Engineer: What is the target, and where on it is the site?

Analyst: It is isopentenyl-diphosphate Delta-isomerase, an enzyme of isoprenoid biosynthesis. The site lies mainly on helices near the C-terminus, with neighboring loops and a strand.

Engineer: The binder is a 119-residue nanobody, numbered sequentially along its chain.

The target sequence is: MFPLVLENGDIIGAISRKEAHNGSKQLHPVVHLHVFNSKGELYLQKRPDWKDIQPGKWDTACGGHIDLGENIEIALKREVQEELGITDYIPKRIGQYVFESNCEKELIYVHKTTYNKVLHPNQEELNGGRFWTSEEIKSNLGKNIFTPNFESEYIRFFSNRE

The starting nanobody is: QVQLVESGGGLVQPGGSLRLSCAASGSTFPIILMGWYRQAPGEQRESVASMIFSGSTDYADSVKGRFTISRDNAKNTVALQMNSLKPEDTAVYYCHAEQFIGDKRVKYWGQGTQVTVSS

Computed backbone of the complex, before any changes:
């Protein structure tokens, strides 16, 4: 079960995972973590080629749904432990926004961290992860290499707007 | 050199509709973001709506539910369907586009098209 929320994050009900992804576009919360190293490079993960949605595309280092009864901090901790195998990082919340696709609508709580130790990505989800330079990312925007969600979020929070 | 050419402005009564169009030419790089800004006399230019290459949109609160942005990536065109127009929507509307050339964010503006909502 996920919380059903307003754009400001107020919980107004609950929805199942099936309802959240059945095209109803009921707004439900997620957490994202972007992982930088001290060189300013951004860790991206490649989605497995066998995925139904966005196979083989490069995506945000870590993200997942907030479960009913979790707060943002607990949900982020859980997802990062599961996906990156780390607990000794310091996240900074940098904003929130609504992302809508053809099948779902998400209130995304966006976080970043600088982490120079070894990441332990979940092997079941690996098709490769690595750090990308800012120039490398920017030169590949609009080329169907990244997931639409990552592109939107990168442009919103991490590209120099001026 | 990217050039932006707008069309579709004009005079319309309150409650009416207009469709603005913009075509980009001269680009050898993907145009990541296309959108619309507007400026009324004596006011600052403000963002109205934008769409990135992958389809994600952003709208000013004042136009949500009334305006719809759409984009044809193959033609490098962007359109703004403006419904339920109000006198407050009167402004010069500017097509806007952005691309990355290496690490550099490069921005382009059209010459503007007048939209007037008046009885």
């Amino acid at each position: 079960m996920f919380p059903l929320v307003l754009e400001n994050g107020d919980i107004i009900g609950a929805i199942s995972r099936k309802e959240a992804h059945n095209g109803s576009k009921q707004l439900h919360p997620v957490v994202h973590l972007h992982v930088f190293n001290s060189k300013g490079e951004l860790y991206l993960q490649k989605r497995p080629d066998w995925k139904d949605i966005q196979p083989g595309k490069w995506d945000t280092a870590c993200g997942g749904h907030i479960d009913l009864g979790e707060n943002i901090e607990i949900a982020l901790k859980r997802e990062v432990q599961e996906e990156l195998g780390i607990t000794d990082y310091i996240p900074k919340r940098i904003g929130q926004y609504v992302f809508e696709s053809n099948c779902e609508k998400e209130l995304i709580y966006v976080h970043k961290t600088t982490y120079n130790k070894v990441l332990h990505p979940n092997q079941e989800e690996l098709n490769g992860g690595r750090f990308w330079t800012s120039e490398e990312i920017k030169s590949n925007l609009g080329k169907n290499i990244f997931t639409p969600n990552f592109e939107s979020e990168y442009i919103r929070f991490f590209s120099n707007r001026e | 050199q990217v050039q932006l050419v707008e069309s579709g402005g004009g005079l319309v009564q309150p409650g009416g509709s207009l469709r603005l169009s913009c075509a980009a030419s001269g680009s050898t790089f993907p145009i990541i973001l296309m959108g619309w800004y507007r400026q009324a006399p004596g006011e600052q230019r403000e963002s109205v709506a934008s769409m990135i290459f992958s389809g994600s949109t952003d709208y000013a609160d004042s136009v949500k539910g009334r305006f719809t942005i759409s984009r044809d990536n193959a033609k490098n065109t962007v359109a703004l369907q403006m419904n339920s127009l109000k006198p407050e929507d009167t402004a010069v509307y500017y097509c806007h586009a952005e691309q990355f050339i290496g690490d550099k964010r490069v921005k382009y503006w059209g010459q503007g098209t007048q939209v007037t909502v008046s009885s």

Analyst: All structures here are models, and each verdict on whether binding rises, falls or holds comes from computation rather than measurement.

Engineer: What does S54A+D103R+R105K do to the nanobody?

Analyst: S54 is in CDR2 and the others are in CDR3. Their contacts are unknown, since the starting design has no dependable placement on the target. Predicted affinity is lower. The variant has no dependable placement either, so contacts offer no explanation, and the start remains the baseline.

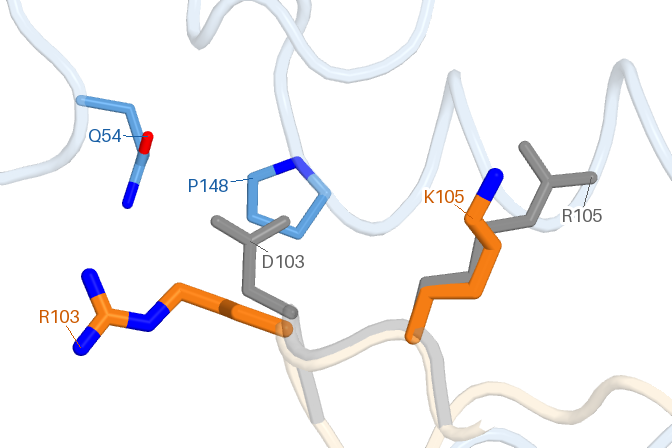
D103R and R105K near target Q54 and P148, with the old binder overlaid on the new pose; old side chains are gray, new ones orange and target residues blue. In every panel, a dashed line is a polar contact in that particular model; the text goes by what most predictions agree on, which may be fewer bonds.

Engineer: What about G55V, in CDR2?

Analyst: The glycine has no side chain and no contacts that can be trusted. This swap is predicted to boost binding. The nanobody now takes a defined position, with V55 against target F99 and P148. A small hydrophobic branch probably anchors the loop on those nonpolar rings. This becomes the baseline.

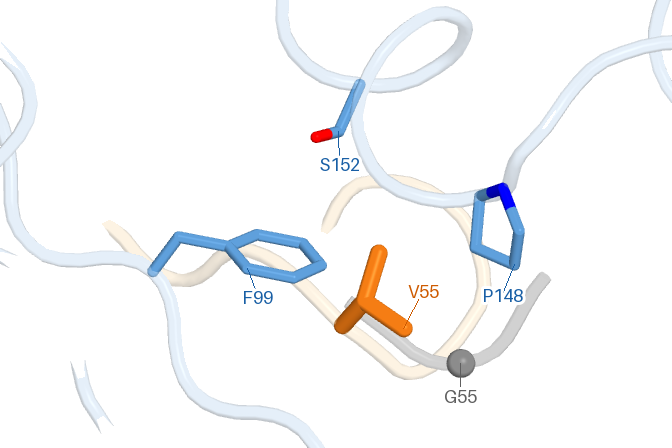
G55V with target F99, P148 and S152.

Engineer: How does P30D+F100Y+D103G fare?

Analyst: P30, in CDR1, grazes target L141. In CDR3, F100 rests against target K138, L141 and S159. D103 hydrogen-bonds to target S134 and makes a salt bridge and a backbone hydrogen bond with K138, though it lies against the like-charged E135. Predicted affinity is much lower, and the pose becomes uncertain. Losing the aspartate's polar links is a plausible cause, but the swaps cannot be separated.

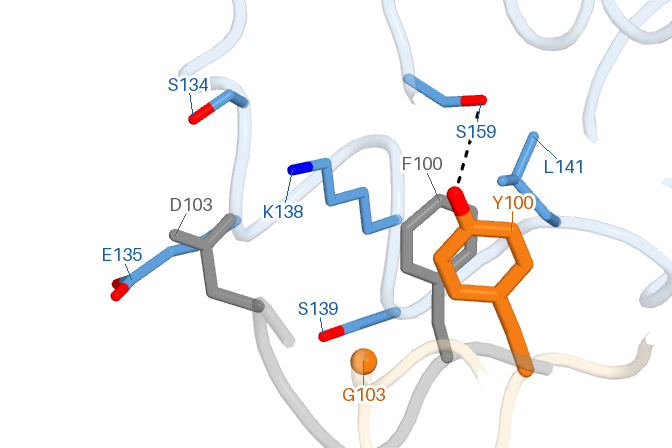
F100Y and D103G with target S134, E135, K138, L141 and S159.

Engineer: And I52L+V55G+S56E, all in CDR2?

Analyst: I52 lies against target S152, I155 and R156, V55 covers F99 and P148, and S56 hydrogen-bonds to R156. The set is predicted to diminish binding sharply, leaving no reliable pose. It removes the valine that helped on its own, which probably contributes, though the other swaps may too.

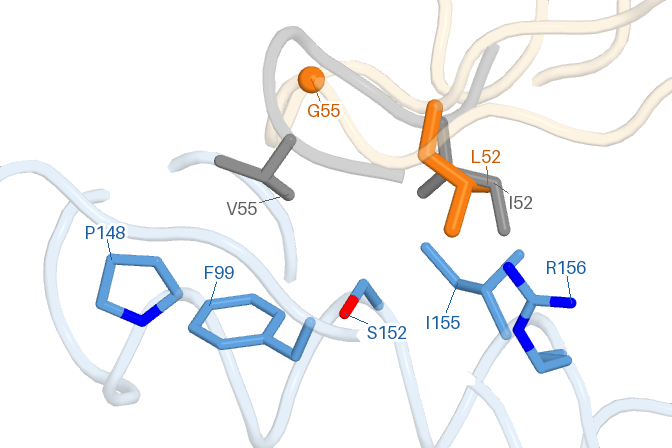
I52L and V55G overlaid on the baseline pose, with target F99, P148, S152, I155 and R156.

Engineer: What happens with P30S+S56D?

Analyst: The proline only brushes target L141, while the serine has its hydrogen bond to target R156. Predicted affinity is lower, and the placement is unclear. An aspartate near an arginine looks attractive, but a salt bridge needs suitable geometry, and none can be established here. Either swap could be responsible.

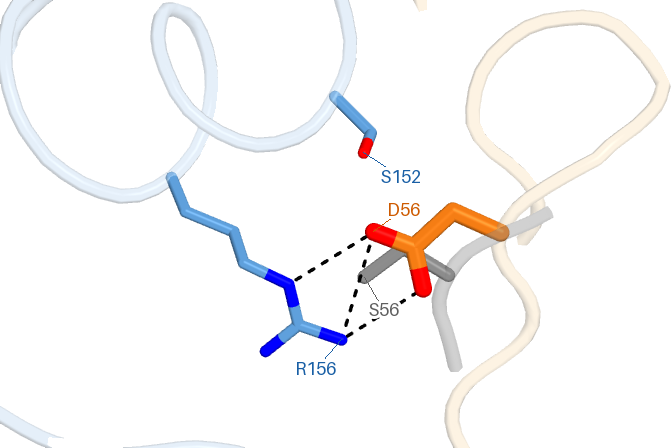
S56D with target S152 and R156.

Engineer: Suppose the pair is I52L+S56D.

Analyst: That changes the isoleucine on target S152, I155 and R156, along with the same serine. This pair is predicted to diminish binding, again without a trustworthy pose. Leucine branches differently and may fit the helix less well. Every variant with an acid at 56 has also lost ground, but always with other swaps present.

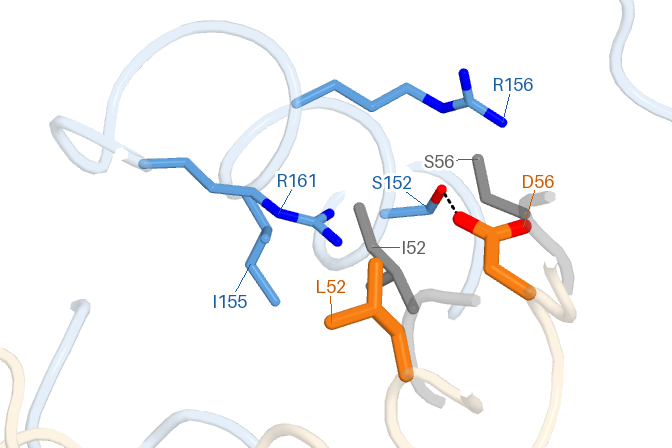
I52L and S56D with target S152, I155 and R156.

Engineer: What does F100P do alone?

Analyst: It replaces the CDR3 ring lying on target K138, L141 and S159. Predicted affinity is far lower, and the model no longer settles on a pose. Proline has little reach, lacks a backbone NH and restricts the loop, so both packing and loop shape may suffer.

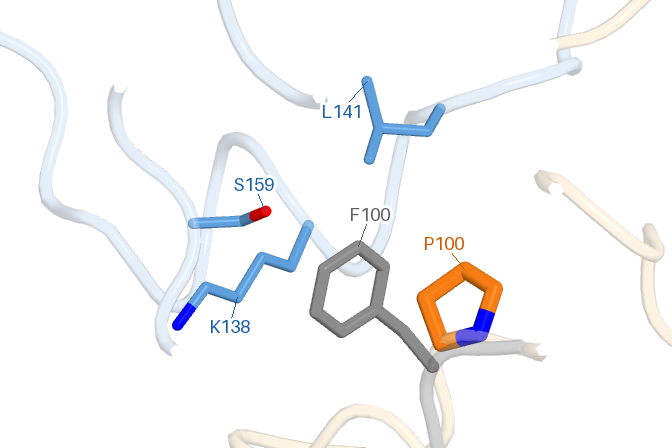
F100P overlaid on the baseline pose, with target K138, L141 and S159.

Engineer: How about S56T+F100Q?

Analyst: These replace the serine bonded to target R156 and that same ring. Together they are predicted to boost binding. Q100 keeps the ring's packing partners and hydrogen-bonds to target S159, including its backbone. T56 only skims target V98 and R156. Elsewhere, binder V55 gains contact with S152, T57 with R156 and R105 with N160, while D58 loses its salt bridge to R156 and D103 its backbone bond to K138. Glutamine may suit this partly polar patch, though neither swap is isolated. Both enter the baseline.

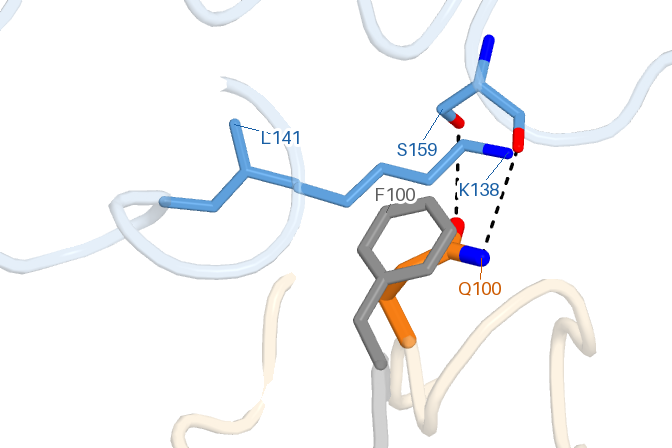
F100Q with target K138, L141 and S159.

Engineer: What comes of F53S+G102N+D103I?

Analyst: F53, in CDR2, sits against target G142, E151 and I155. In CDR3, G102 has a glancing contact with target K138, and D103 forms a salt bridge with it. Predicted affinity is much lower, with no clear placement. Giving up a hydrophobic contact and a charge pair together is the likely cost.

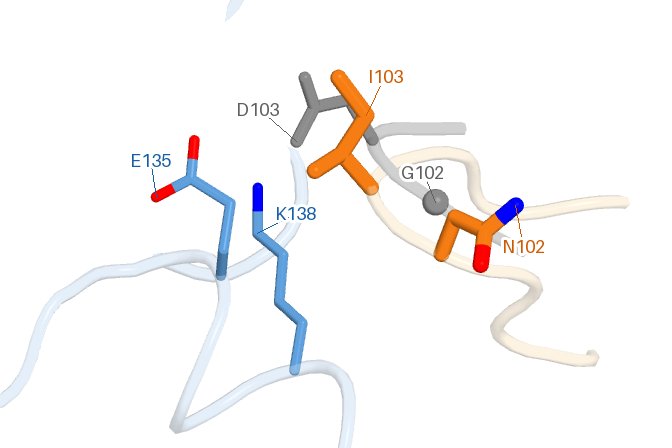
D103I and G102N overlaid on the baseline pose, with target E135 and K138.

Engineer: And P30Y+I52V+K104R?

Analyst: P30 grazes target L141, I52 lies on target S152 and I155, and K104, in CDR3, has no lasting contact. The combination is predicted to diminish binding greatly, and the pose is unresolved. Tyrosine may be too bulky at 30, or valine too short at 52; this variant cannot tell which, if either.

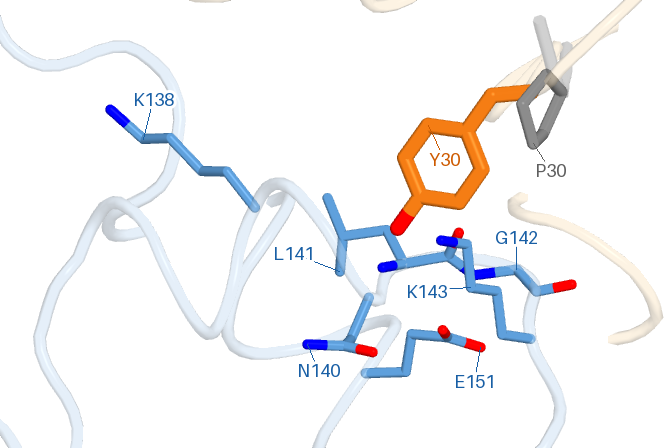
P30Y overlaid on the baseline pose, with target K138, N140, L141 and G142.

Engineer: Where does T57V+Q100T land?

Analyst: T57, in CDR2, leans on target R156. Q100 contacts target K138 and L141 and hydrogen-bonds to S159. Predicted affinity is far lower, and no pose is dependable. Threonine may be too short to span what glutamine does, although the lost hydroxyl at 57 could also matter.

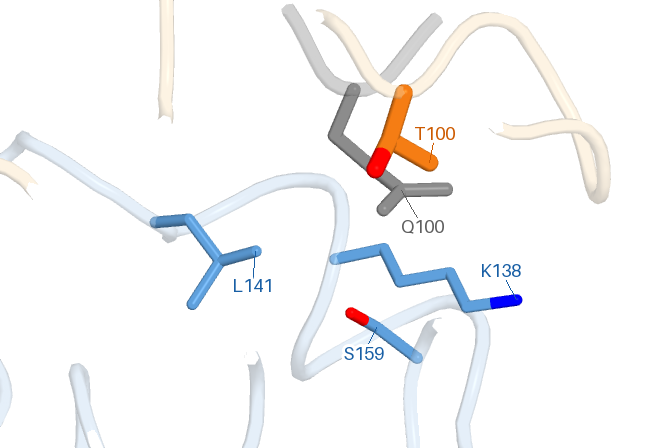
Q100T with target K138, L141 and S159.

Engineer: What about P30L by itself?

Analyst: The proline has just its light touch on target L141. The swap is predicted to diminish binding. L30 packs more fully against L141, but binder Q100 loses contact with target K138. The local gain may come at the expense of CDR3's fit, so the baseline stays.

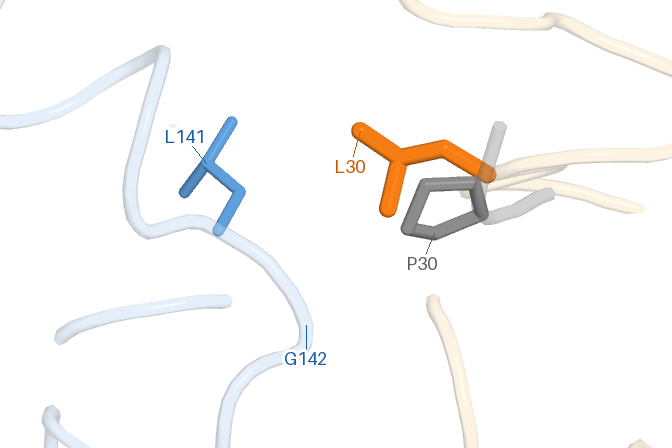
P30L with target L141 and G142.

Engineer: And P30L+F53L+Q100F?

Analyst: Besides that proline, this changes the ring on target G142, E151 and I155, and the glutamine on K138, L141 and S159. Predicted affinity is higher, and this becomes the baseline. L30 meets L141, L53 keeps E151 and I155, and F100 retains the glutamine's packing without its hydrogen bonds. Binder I52 gains contact with target R156 and T56 with F99 and S152, while T57 leaves R156. Since P30L loses alone, its effect may depend on its partners, or they may simply outweigh it.

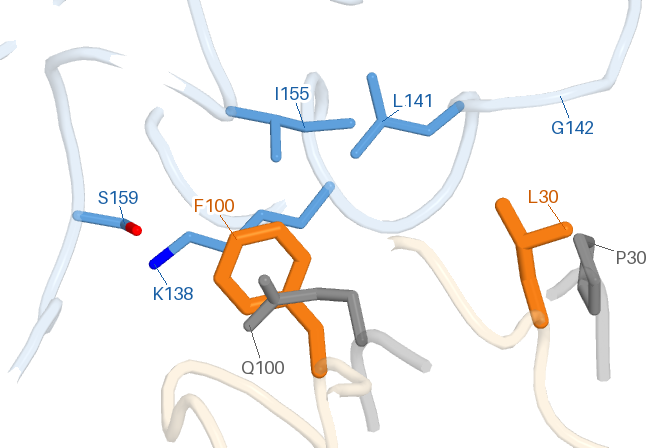
Q100F and P30L with target K138, L141, G142, I155 and S159.

Engineer: What does S54D change?

Analyst: S54 is in CDR2 but has no stable contact with the target. Predicted affinity is about the same. The aspartate finds no partner either, which probably explains why the charge is tolerated. The baseline keeps its serine.

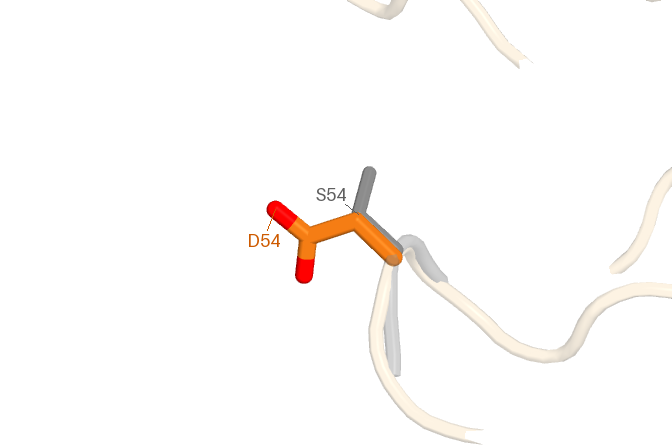
S54D, with no target residue close enough to draw.

Engineer: How does F29G+S54D+I101K compare?

Analyst: These lie in CDR1, CDR2 and CDR3 respectively, and none of the old residues holds a contact with the target. The trio is predicted to boost binding and is carried forward. The new residues stay clear of the target too, so contacts do not explain the gain. An effect on loop shape is possible.

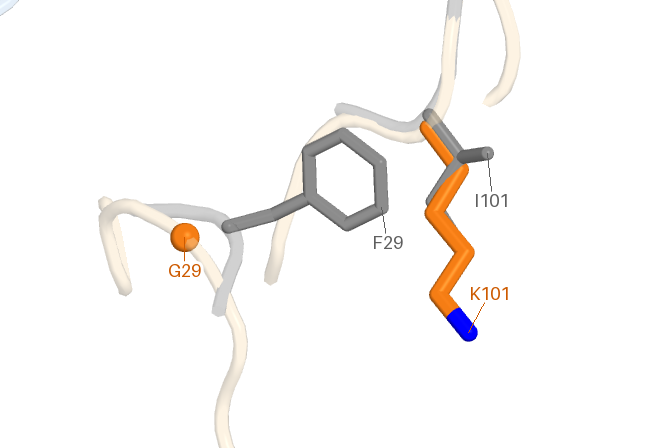
F29G and I101K, with no target residue close enough to draw.

Engineer: What about D58L+F100L+R105K?

Analyst: In this baseline D58, in CDR2, forms a salt bridge with target R156. F100 rests on target K138, L141 and S159, and R105 hydrogen-bonds to S159 and the backbone of I155. Predicted affinity is much lower, and the placement turns uncertain. Leucine cannot form a salt bridge, and lysine lacks arginine's broad hydrogen-bonding head, so several supports may weaken at once.

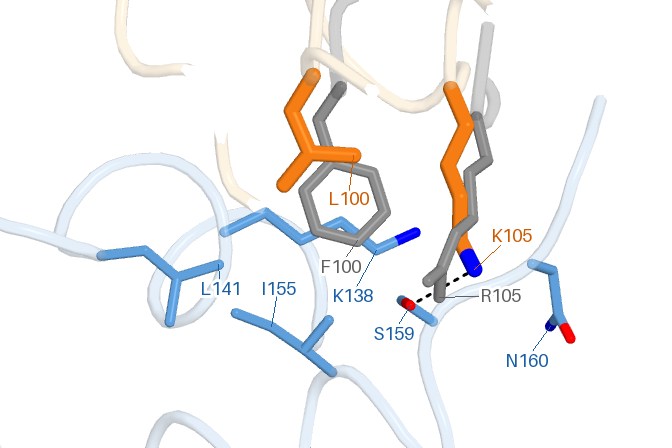
R105K and F100L with target K138, L141, I155 and S159.

Engineer: And L53D+D58G+R105A?

Analyst: L53 lies against target E151 and I155, D58 pairs with R156, and R105 bonds to I155 and S159. This variant is predicted to diminish binding severely and has no reliable pose. It puts an acid where it could repel E151 and strips away polar side chains, any of which might account for the drop.

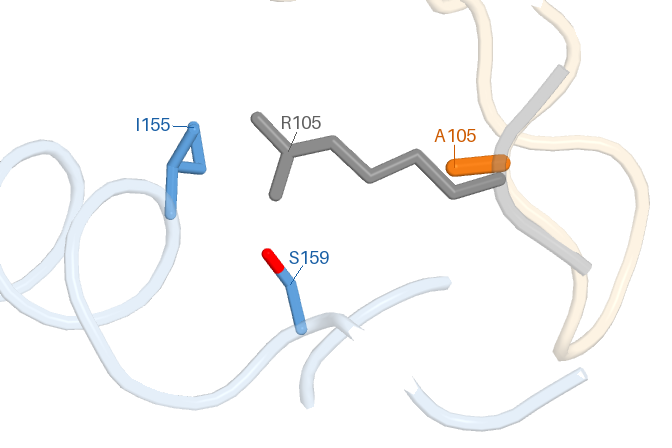
R105A overlaid on the baseline pose, with target I155 and S159.

Engineer: Which design comes out best overall?

Analyst: The one carrying F29G+P30L+F53L+S54D+G55V+S56T+I101K. Its predicted affinity is far higher than the start's, and its interface is modelled with confidence.

Its sequence is: QVQLVESGGGLVQPGGSLRLSCAASGSTGLIILMGWYRQAPGEQRESVASMILDVTTDYADSVKGRFTISRDNAKNTVALQMNSLKPEDTAVYYCHAEQFKGDKRVKYWGQGTQVTVSS

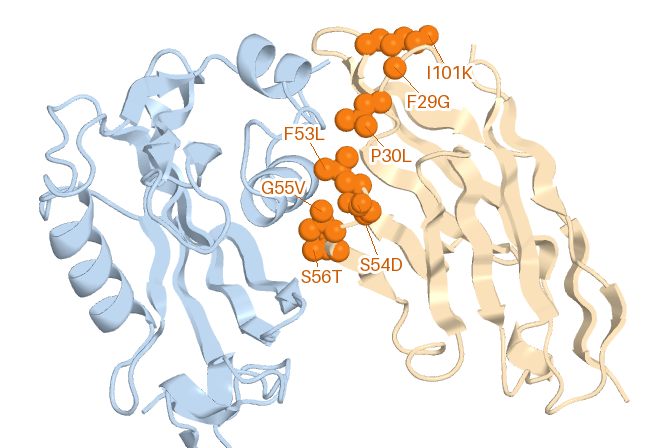
The final complex, with the target pale blue, the binder pale orange and side chains that differ from the start as orange spheres.

Engineer: So what does this target want from a binder?

Analyst: The predictions favor a hydrophobic core with polar links around it. The clearest evidence is for valine at binder 55, on target F99 and P148. Binder I32, I52 and L53 cover target I155, and T56 adds packing and a hydrogen bond to R156. Position 100 appears to need a side chain that reaches across target K138, L141 and S159: phenylalanine and glutamine both serve, while proline is strongly disfavored. Leucine at 30 meets L141 but appears in an improved design only alongside other swaps.

Around that core, the models favor acids at binder 58 and 103, facing target R156 and K138, and arginine at 105 for S159 and the I155 backbone. Framework K64 also pairs with target E7. The predictions argue against removing those CDR polar links, putting acids at 53 or 56, or replacing I52, though that evidence comes from combined swaps and does not fix the blame on any one position.